Biochemist: The target is the OB-fold nucleic acid binding domain-containing protein from Enterobacteriaceae, and the binder is a nanobody.

Target sequence: RYEDRTQLYKIGDLLPAIYATVEGEVLNCNISFGGRRMMTCQISDGTGILTMRFFNFNAAMKNSLATGRRVTAYGEIKRGNHGAEIIH

Starting nanobody sequence: QVQLVESGGGLAKPGGSLRLSCVATGTIYSIDVLGWYRQAPGKDRELVAEIILDFLKIYADSVKGRFTISRDDAKNAVYLQMSDLKSEDTAVYYCNIRMEVRSGGRVTDKQYWGQGTRVTVSS

Folding the sequences together gives this model.
């Protein structure tokens, strides 16, 4: 599915249940093994922190999401325990 | 074995546009990271753009706003739309894909490079 992804949202303005494109710098990207194996990456644009969670991932993806990298992300915004997140 | 076939390079004027294409053929598994790199004479190869899965994009600062990366999974293809070309964009452009390969019960990550396509931006 393809939608207009040219409108950037500030992370601090995100609301649940919308589709949004944001741009931010990777703060961290960690793998956890509690319950189901998951990779959690956080990005910030200075107005907030967006969490991205991946249940299917590999080393190439983690290496591309290195701390300090600027990334553009698109997806449905959900509310997590620590604010806005995209689950993939 | 995977082969990458690049096309779309050539000569452009400043301010012009080119579209690079890269098609992967062979034994293709799920491709996770696709990208374009470039190397100008006397310089190191540098990242131009990457797309991770279908929703995360990374661009070099020098091309952001001018270049767009996209993928077409039905064709196992990655594209680079280049607009507002400048002389500093002159380089050989290389397609790169990274994917998991499954063989003998093992999962390994493999990286494949194209042969390169030359882009020259000159008045």
């Amino acid at each position: 599915r393809y939608e207009d992804r040219t409108q950037l949202y500030k992370i601090g303005d995100l609301l649940p249940a919308i589709y949004a494109t944001v741009e931010g710098e990777v703060l961290n990207c960690n793998i956890s093994f509690g319950g189901r194996r998951m990779m959690t990456c956080q990005i910030s644009d200075g107005t907030g922190i967006l969490t991205m969670r991946f249940f299917n991932f590999n080393a190439a993806m983690k290496n591309s999401l290195a701390t300090g990298r600027r990334v553009t992300a698109y997806g449905e915004i959900k509310r997590g325990n620590h604010g806005a997140e995209i689950i993939h | 074995q995977v082969q990458l076939v690049e096309s779309g390079g050539g000569l452009a004027k400043p301010g012009g546009s080119l579209r690079l294409s890269c098609v992967a053929t062979g034994t293709i598994y799920s491709i996770d990271v696709l990208g374009w790199y470039r190397q100008a004479p006397g310089k190191d190869r540098e990242l131009v753009a990457e797309i991770i899965l279908d929703f995360l994009k990374i661009y070099a600062d020098s091309v952001k706003g001018r270049f767009t990366i996209s993928r077409d999974d039905a064709k196992n293809a990655v594209y680079l739309q280049m607009s507002d070309l400048k002389s500093e964009d002159t380089a050989v452009y290389y397609c790169n894909i990274r994917m998991e390969v499954r063989s003998g019960g093992r999962v390994t990550d493999k990286q494949y490079w194209g042969q390169g396509t030359r882009v020259t931006v000159s008045s």

Residues are numbered sequentially along each chain, not by an antibody scheme. Both the structures and the verdicts on binding here come from computation, not from measurement. The starting design is the first incumbent. Does Ile52→Tyr + Ile58→Thr, both in CDR2, turn it into a better or a worse binder?

Structural biologist: A much worse one, by prediction, so the incumbent stays. In the incumbent, the binder's Ile52 packs against the target's Met61, Ser64 and Leu65, while its Ile58 packs against Ser64, Arg69 and Val71. With both changed, the model no longer places the binder reliably, so there are no new contacts to read. Swapping two greasy side chains for more polar ones probably costs hydrophobic packing, but the mutant can't say which change matters more.

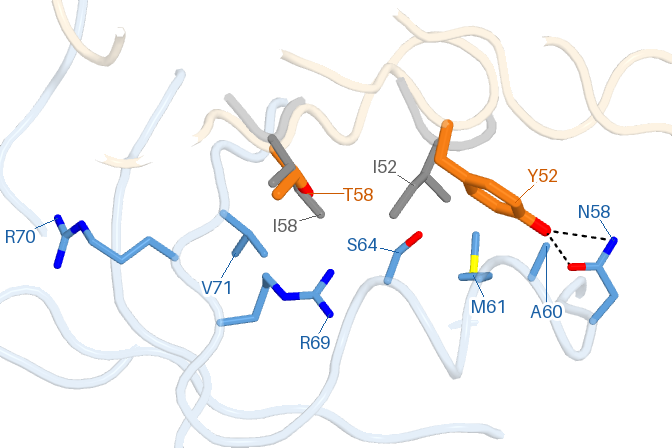
Close-up of Ile52→Tyr + Ile58→Thr, with the old side chains in gray, the new ones in orange and the target's residues, including Met61, Ser64, Arg69 and Val71, in blue. Only one of the repeated predictions is pictured each time, with dashes for its possible hydrogen bonds; the description keeps to bonds found in a majority of the models.

Biochemist: Next is Asp32→Arg in CDR1. Does this mutant lose or gain affinity relative to the incumbent?

Structural biologist: Neither; predicted affinity is about the same, and the change is not carried forward. The binder's Asp32 hydrogen-bonds to the target's Asn58 and packs on it. Arg32 still packs on Asn58, adds Met61, and moves its hydrogen bonding to Asn56, both side chain and backbone. One polar arrangement seems to replace another, even with the charge reversed.

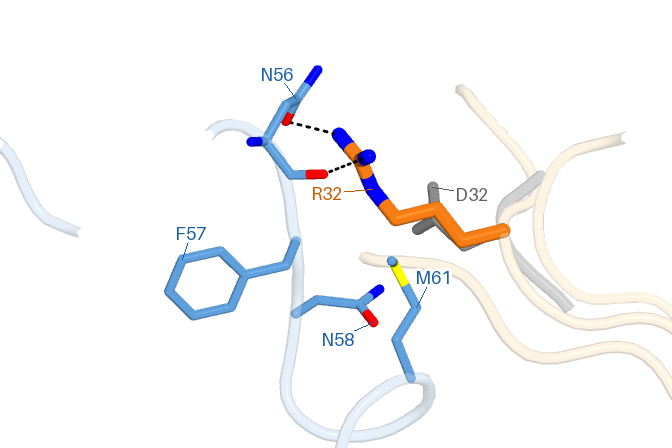
Close-up of Asp32→Arg with the target's Asn56, Phe57, Asn58 and Met61.

Biochemist: Does Lys57→Met in CDR2 + Asp109→Glu in CDR3 compromise binding?

Structural biologist: No, it is computed to strengthen it, and by a large margin. This mutant becomes the incumbent. At 57, the backbone hydrogen bond with the backbone of the target's Thr72 survives, and Met57 adds side-chain packing on Thr72. At 109, Asp only grazes the target's Ala59 and Ala60, whereas Glu packs on Ala60 and hydrogen-bonds to Asn63, perhaps because its side chain is longer. The binder's Ile31 also gains contact with the target's Asn56, Phe57 and Asn58. The two changes arrive together, so the credit can't be divided.

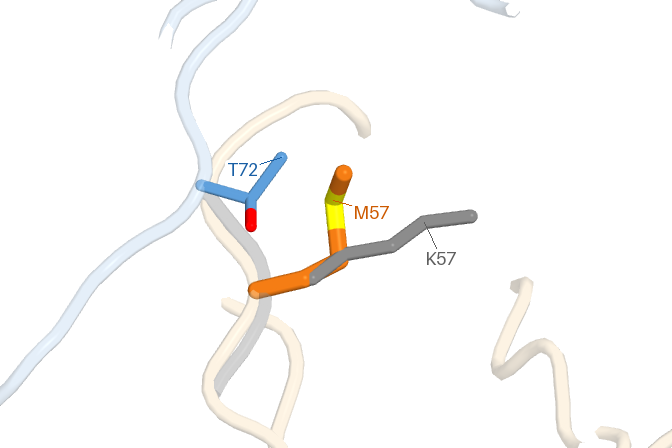
Close-up of Lys57→Met, from the mutant that also carries Asp109→Glu, with the target's Thr72.

Biochemist: Is Val107→Thr, in CDR3, likely to gain or lose affinity for the target?

Structural biologist: Likely neither; predicted affinity holds, and the incumbent stays. Val107 only brushes the target's Ala59, and Thr107 makes no lasting contact at all. Elsewhere, the binder's Leu56 trades the target's Phe54 for Leu65. A residue with so little contact probably has little to lose.

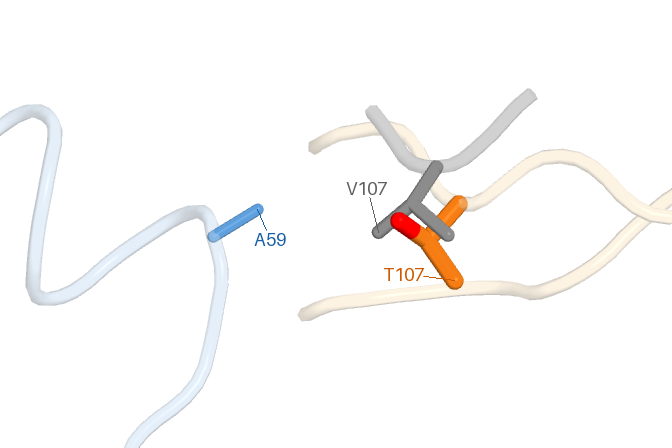
Close-up of Val107→Thr with the target's Ala59.

Biochemist: Take Met57→Pro in CDR2. Better binder or worse?

Structural biologist: Much worse, according to the prediction, and the change is dropped. Met57 pairs backbone to backbone with the target's Thr72 and packs on it. With Pro57 the model finds no trustworthy placement for the binder. Proline lacks the backbone N–H that other residues can use in hydrogen bonds, so it may be unable to keep that pairing.

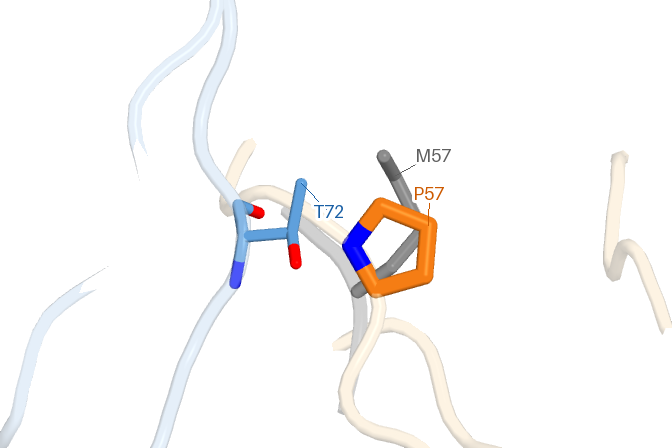
Close-up of Met57→Pro, with the mutant laid onto the earlier design's pose, beside the target's Thr72.

Biochemist: And Leu56→Met + Met57→Tyr, neighbors in CDR2: does affinity fall or rise against the incumbent?

Structural biologist: It falls sharply in the prediction, so neither change is kept. Yet Met56 holds Leu56's contacts with the target's Met52, Phe54 and Ala73, and adds Leu65 and Val71. Tyr57 keeps the backbone bond with Thr72 but loses the side-chain packing there. The binder's Ile31 also lets go of the target's Asn56, Phe57 and Asn58. These contacts don't explain so large a drop, and the pair leaves open which change is responsible.

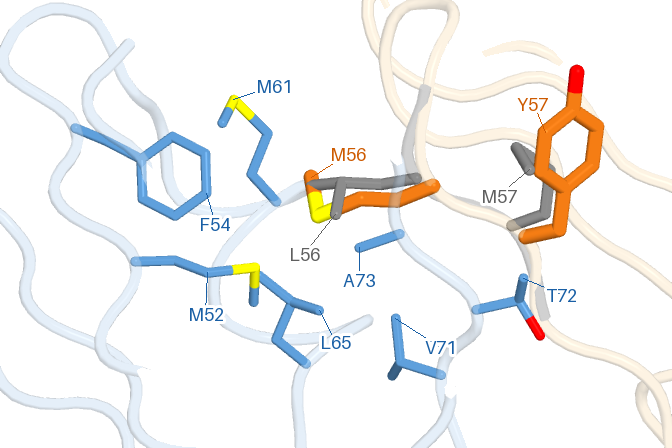
Close-up of Leu56→Met + Met57→Tyr with the target's Met52, Phe54, Leu65, Val71 and Thr72.

Biochemist: Then Leu56→Phe by itself. Is binding compromised?

Structural biologist: Yes, severely, if the prediction holds; Leu56 stays. Phe56 keeps every contact Leu56 makes, with the target's Met52, Phe54 and Ala73, and even adds His88. The contact list therefore shows no loss. Phe is bulkier than Leu, so it may fit this spot less comfortably, but that is only an inference.

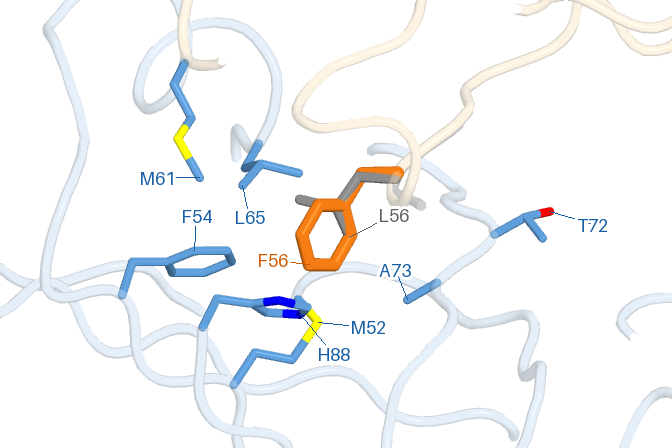
Close-up of Leu56→Phe with the target's Met52, Phe54, Ala73 and His88.

Biochemist: Is the mutant with Ile31→Leu in CDR1 + Arg98→Thr in CDR3 likely to gain or lose affinity?

Structural biologist: Likely to lose a great deal, so the incumbent stands. Ile31 packs on the target's Asn56, Phe57, Asn58 and Met61; Leu31 holds none of them steadily. Arg98 hydrogen-bonds to the target's Ser64, and Thr98 only packs on Ala60. Three binder glutamates also lose contacts with the target: Glu50 its salt bridge with Arg69, Glu100 its hydrogen bond to the backbone of Ala59, and Glu109 its bond to Asn63. Thr is shorter than Arg and uncharged, which may contribute, but the two changes can't be separated.

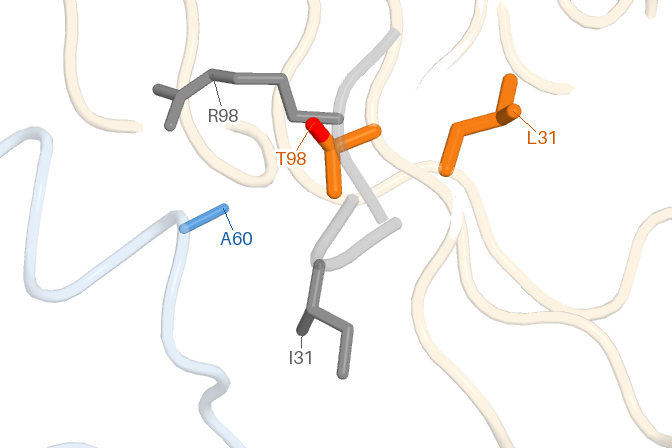
Close-up of Ile31→Leu + Arg98→Thr, with the old binder laid onto the new pose, beside the target's Ala60.

Biochemist: Three CDR2 changes together: Glu50→Ile + Phe55→Val + Leu56→Phe. Does that make a better binder or a worse one?

Structural biologist: A far worse one, as modelled, and none of the three is kept. Glu50 hydrogen-bonds to the target's Ser64 and forms a salt bridge with Arg69; Ile50 barely reaches Ser64, and its uncharged side chain cannot replace the salt bridge. Val55 keeps the backbone pairing with Tyr74 and the packing on Phe54 and His88, but loses its packing on Tyr74. Phe56 is already predicted to be harmful alone, so the share owed to the other two is unknown.

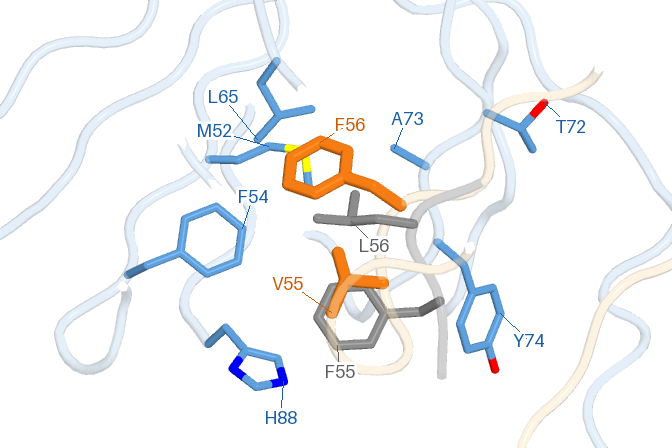
Close-up of Phe55→Val + Leu56→Phe, from the mutant that also carries Glu50→Ile, with the target's Met52, Phe54, Tyr74 and His88.

Biochemist: Val33→Pro, in CDR1. Does this mutant gain or lose affinity?

Structural biologist: It gains, by prediction, and plainly enough to become the incumbent. The contacts only partly explain why. Pro33 packs on the target's Ala60 just as Val33 does. The binder's Arg98 picks up a hydrogen bond to the backbone of Ala60, while Glu50 gives up its salt bridge with Arg69 but keeps its bond to Ser64.

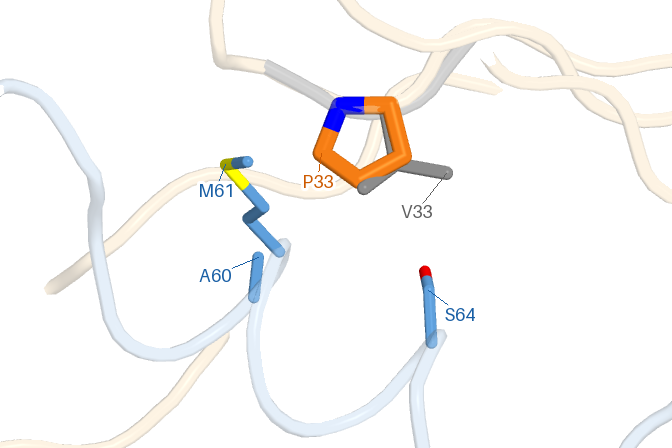
Close-up of Val33→Pro with the target's Ala60, Met61 and Ser64.

Biochemist: Back to position 57 with Met57→Gln. Is binding compromised?

Structural biologist: No, binding is predicted to stay intact, at about the same level, so the incumbent keeps Met57. Gln57 loses the side-chain packing on the target's Thr72 but retains the backbone-to-backbone hydrogen bond. That suggests the side-chain packing counts for little here.

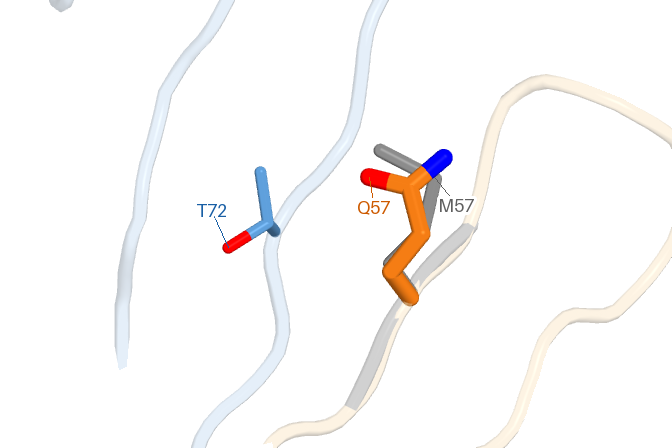
Close-up of Met57→Gln with the target's Thr72.

Biochemist: Now Phe55→Leu in CDR2 + Glu100→Val + Val107→Trp in CDR3. Likely gain or likely loss?

Structural biologist: Likely a heavy loss of affinity, so nothing is carried forward. Leu55 keeps the backbone bond with the target's Tyr74 and packing on Tyr74 and His88, but loses Phe54. Glu100 packs on Asn58 and Ala59 and hydrogen-bonds to Ala59's backbone; Val100 keeps none of this, perhaps because it lacks a polar side chain. Trp107 finds no steady contact, despite its size. Which change does the most damage remains open.

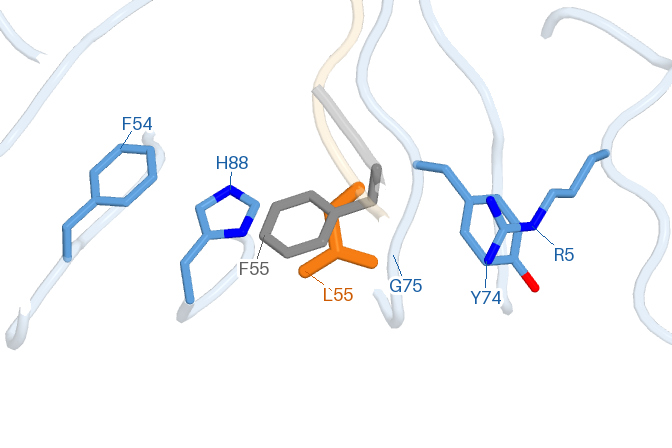
Close-up of Phe55→Leu, from the mutant that also carries Glu100→Val and Val107→Trp, with the target's Phe54, Tyr74 and His88.

Biochemist: Position 107 again, as Val107→Met alone. Better or worse?

Structural biologist: Neither; it is predicted to be comparable, and the incumbent stays. Met107 grazes the target's Ala59 much as Val107 does. The side chain probably sits too far out for this swap to matter.

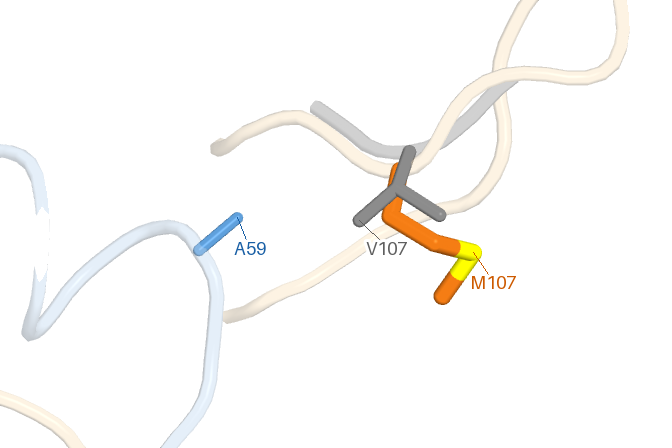
Close-up of Val107→Met with the target's Ala59.

Biochemist: Asp32→Tyr, in CDR1. Does affinity rise or fall relative to the incumbent?

Structural biologist: It falls a long way in the prediction, and Asp32 stays. Asp32 hydrogen-bonds to the target's Asn58; Tyr32 packs on Asn58 without that bond. The binder's Ile31 also loses the target's Met61, and Glu100 loses its packing on Ala59. Since Arg32 is tolerated and does hydrogen-bond to the target, losing polar contact may be part of the problem.

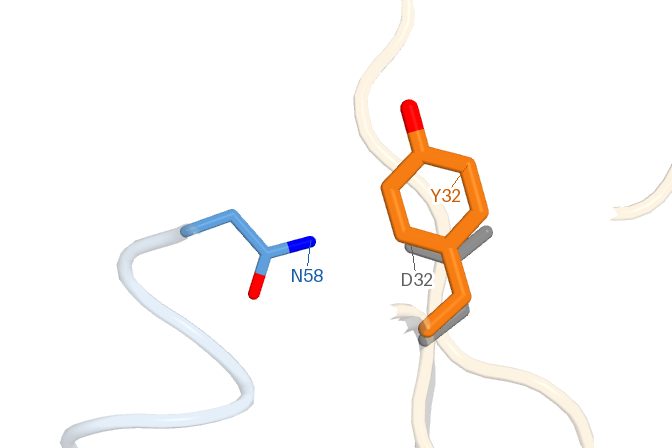
Close-up of Asp32→Tyr with the target's Asn58.

Biochemist: Does Asp54→Gly + Phe55→Lys in CDR2, with Arg98→Thr in CDR3, compromise binding?

Structural biologist: Yes, the prediction is clearly worse, and the incumbent stands. Gly54 makes a backbone hydrogen bond to the target's Arg5, so nothing is visibly lost there. Lys55 keeps the backbone bond with Tyr74 and packing on Tyr74 and His88, but gives up Phe54. Thr98 packs on Ala60 but loses Arg98's hydrogen bonds to Ser64 and to the backbone of Ala60. A charged Lys may suit this largely aromatic patch poorly, though three changes at once leave the blame shared.

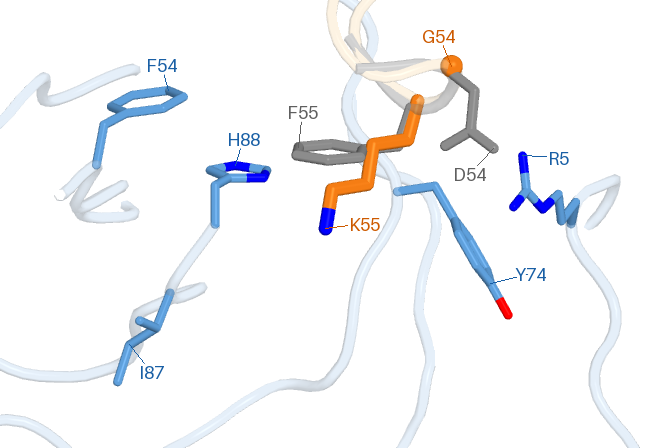
Close-up of Asp54→Gly + Phe55→Lys, from the mutant that also carries Arg98→Thr, with the target's Arg5, Phe54, Tyr74 and His88.

Biochemist: And Phe55→Val + Arg98→His: is that likely to gain or lose affinity?

Structural biologist: Likely to lose, by a clear margin, so both are dropped. Val55 keeps the backbone bond with the target's Tyr74 and packing on His88, but no longer packs on Phe54 or Tyr74, plausibly because it is smaller. His98 packs on Ala60 without either of Arg98's hydrogen bonds. The binder's Ile31 also loses Asn56, Phe57 and Asn58. Again, the two changes can't be separated.

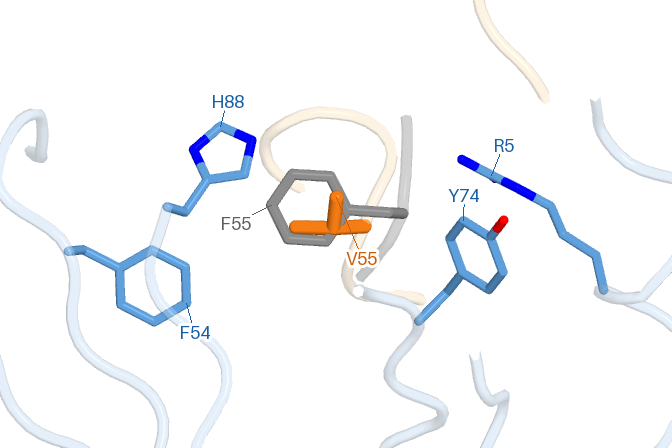
Close-up of Phe55→Val, from the mutant that also carries Arg98→His, with the target's Phe54, Tyr74 and His88.

Biochemist: Consider Ile31→Ser in CDR1 + Leu53→Phe + Phe55→Trp in CDR2. Better binder or worse?

Structural biologist: Better, by a clear margin in the prediction, and it replaces the incumbent. Ser31 swaps Ile31's packing on the target's Asn56, Phe57, Asn58 and Met61 for a hydrogen bond to Asn58. Phe53 keeps Leu53's contacts with Phe54 and Met61 and adds Asn56 and His88. Trp55 keeps the backbone bond with Tyr74 and the packing on Phe54, Tyr74 and His88, then adds Met52, Ala73, Ile86 and a hydrogen bond to His88. The larger aromatic surfaces probably help, but no mutant tests these changes singly.

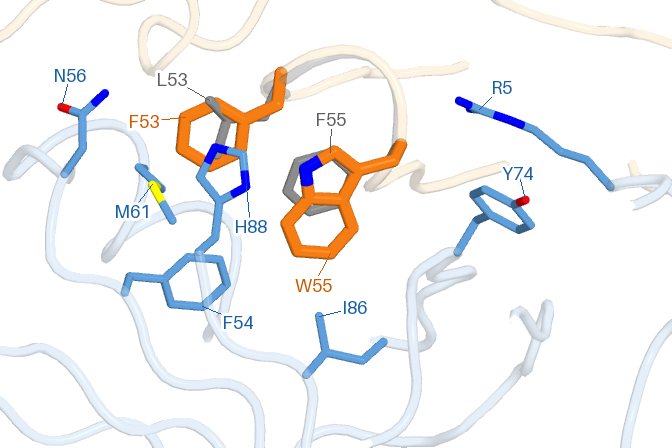
Close-up of Leu53→Phe + Phe55→Trp, from the mutant that also carries Ile31→Ser, with the target's Phe54, Asn56, Met61, Tyr74, Ile86 and His88.

Biochemist: Which design stands as the best overall?

Structural biologist: This last one. It combines Ile31→Ser, Val33→Pro, Leu53→Phe, Phe55→Trp, Lys57→Met and Asp109→Glu, and is predicted to bind far better than the starting design.

Best design sequence: QVQLVESGGGLAKPGGSLRLSCVATGTIYSSDPLGWYRQAPGKDRELVAEIIFDWLMIYADSVKGRFTISRDDAKNAVYLQMSDLKSEDTAVYYCNIRMEVRSGGRVTEKQYWGQGTRVTVSS

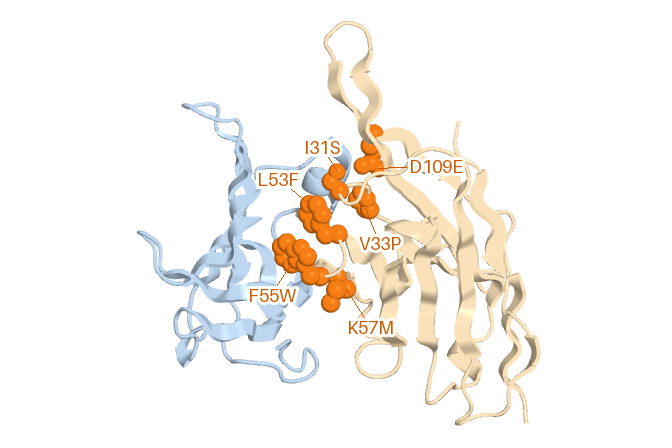
The whole complex of the best design, with the target in pale blue, the binder in pale orange and the side chains that differ from the start as orange spheres.

Biochemist: So what does this target want from a binder?

Structural biologist: The predictions favor a CDR2 that lies along the target's strands and offers mostly hydrophobic side chains. Position 55 appears to want a broad aromatic against Phe54, Tyr74 and His88: Trp features in the best design, while Leu, Val and Lys appear only in losing mutants, always with other changes. Phe53 looks helpful on the same shared evidence. Leu56 is best left alone, since Phe is predicted to be harmful there even by itself. Ile52 and Ile58 are worth keeping greasy, though they are only tested together.

At 57, the backbone bond with Thr72 seems to matter more than the side chain: Met and Gln score alike, and Pro is one to avoid. The bond isn't sufficient, though, because the mutant pairing Tyr57 with Met56 fails.

Around the target's helix and nearby loops, polar groups are favored. Position 32 accepts Asp or Arg, but not Tyr. Glu50, Arg98 and Glu100 supply hydrogen bonds to Ser64 and to the backbones of Ala60 and Ala59, and every mutant replacing one of them is predicted to be worse, though never through that change alone. Glu109 adds a bond to Asn63, with its benefit still tied to Met57. Pro33 is favored over Val for reasons the contacts don't settle, and Ser31 is promising but untested alone. Position 107 offers little: Thr and Met change almost nothing.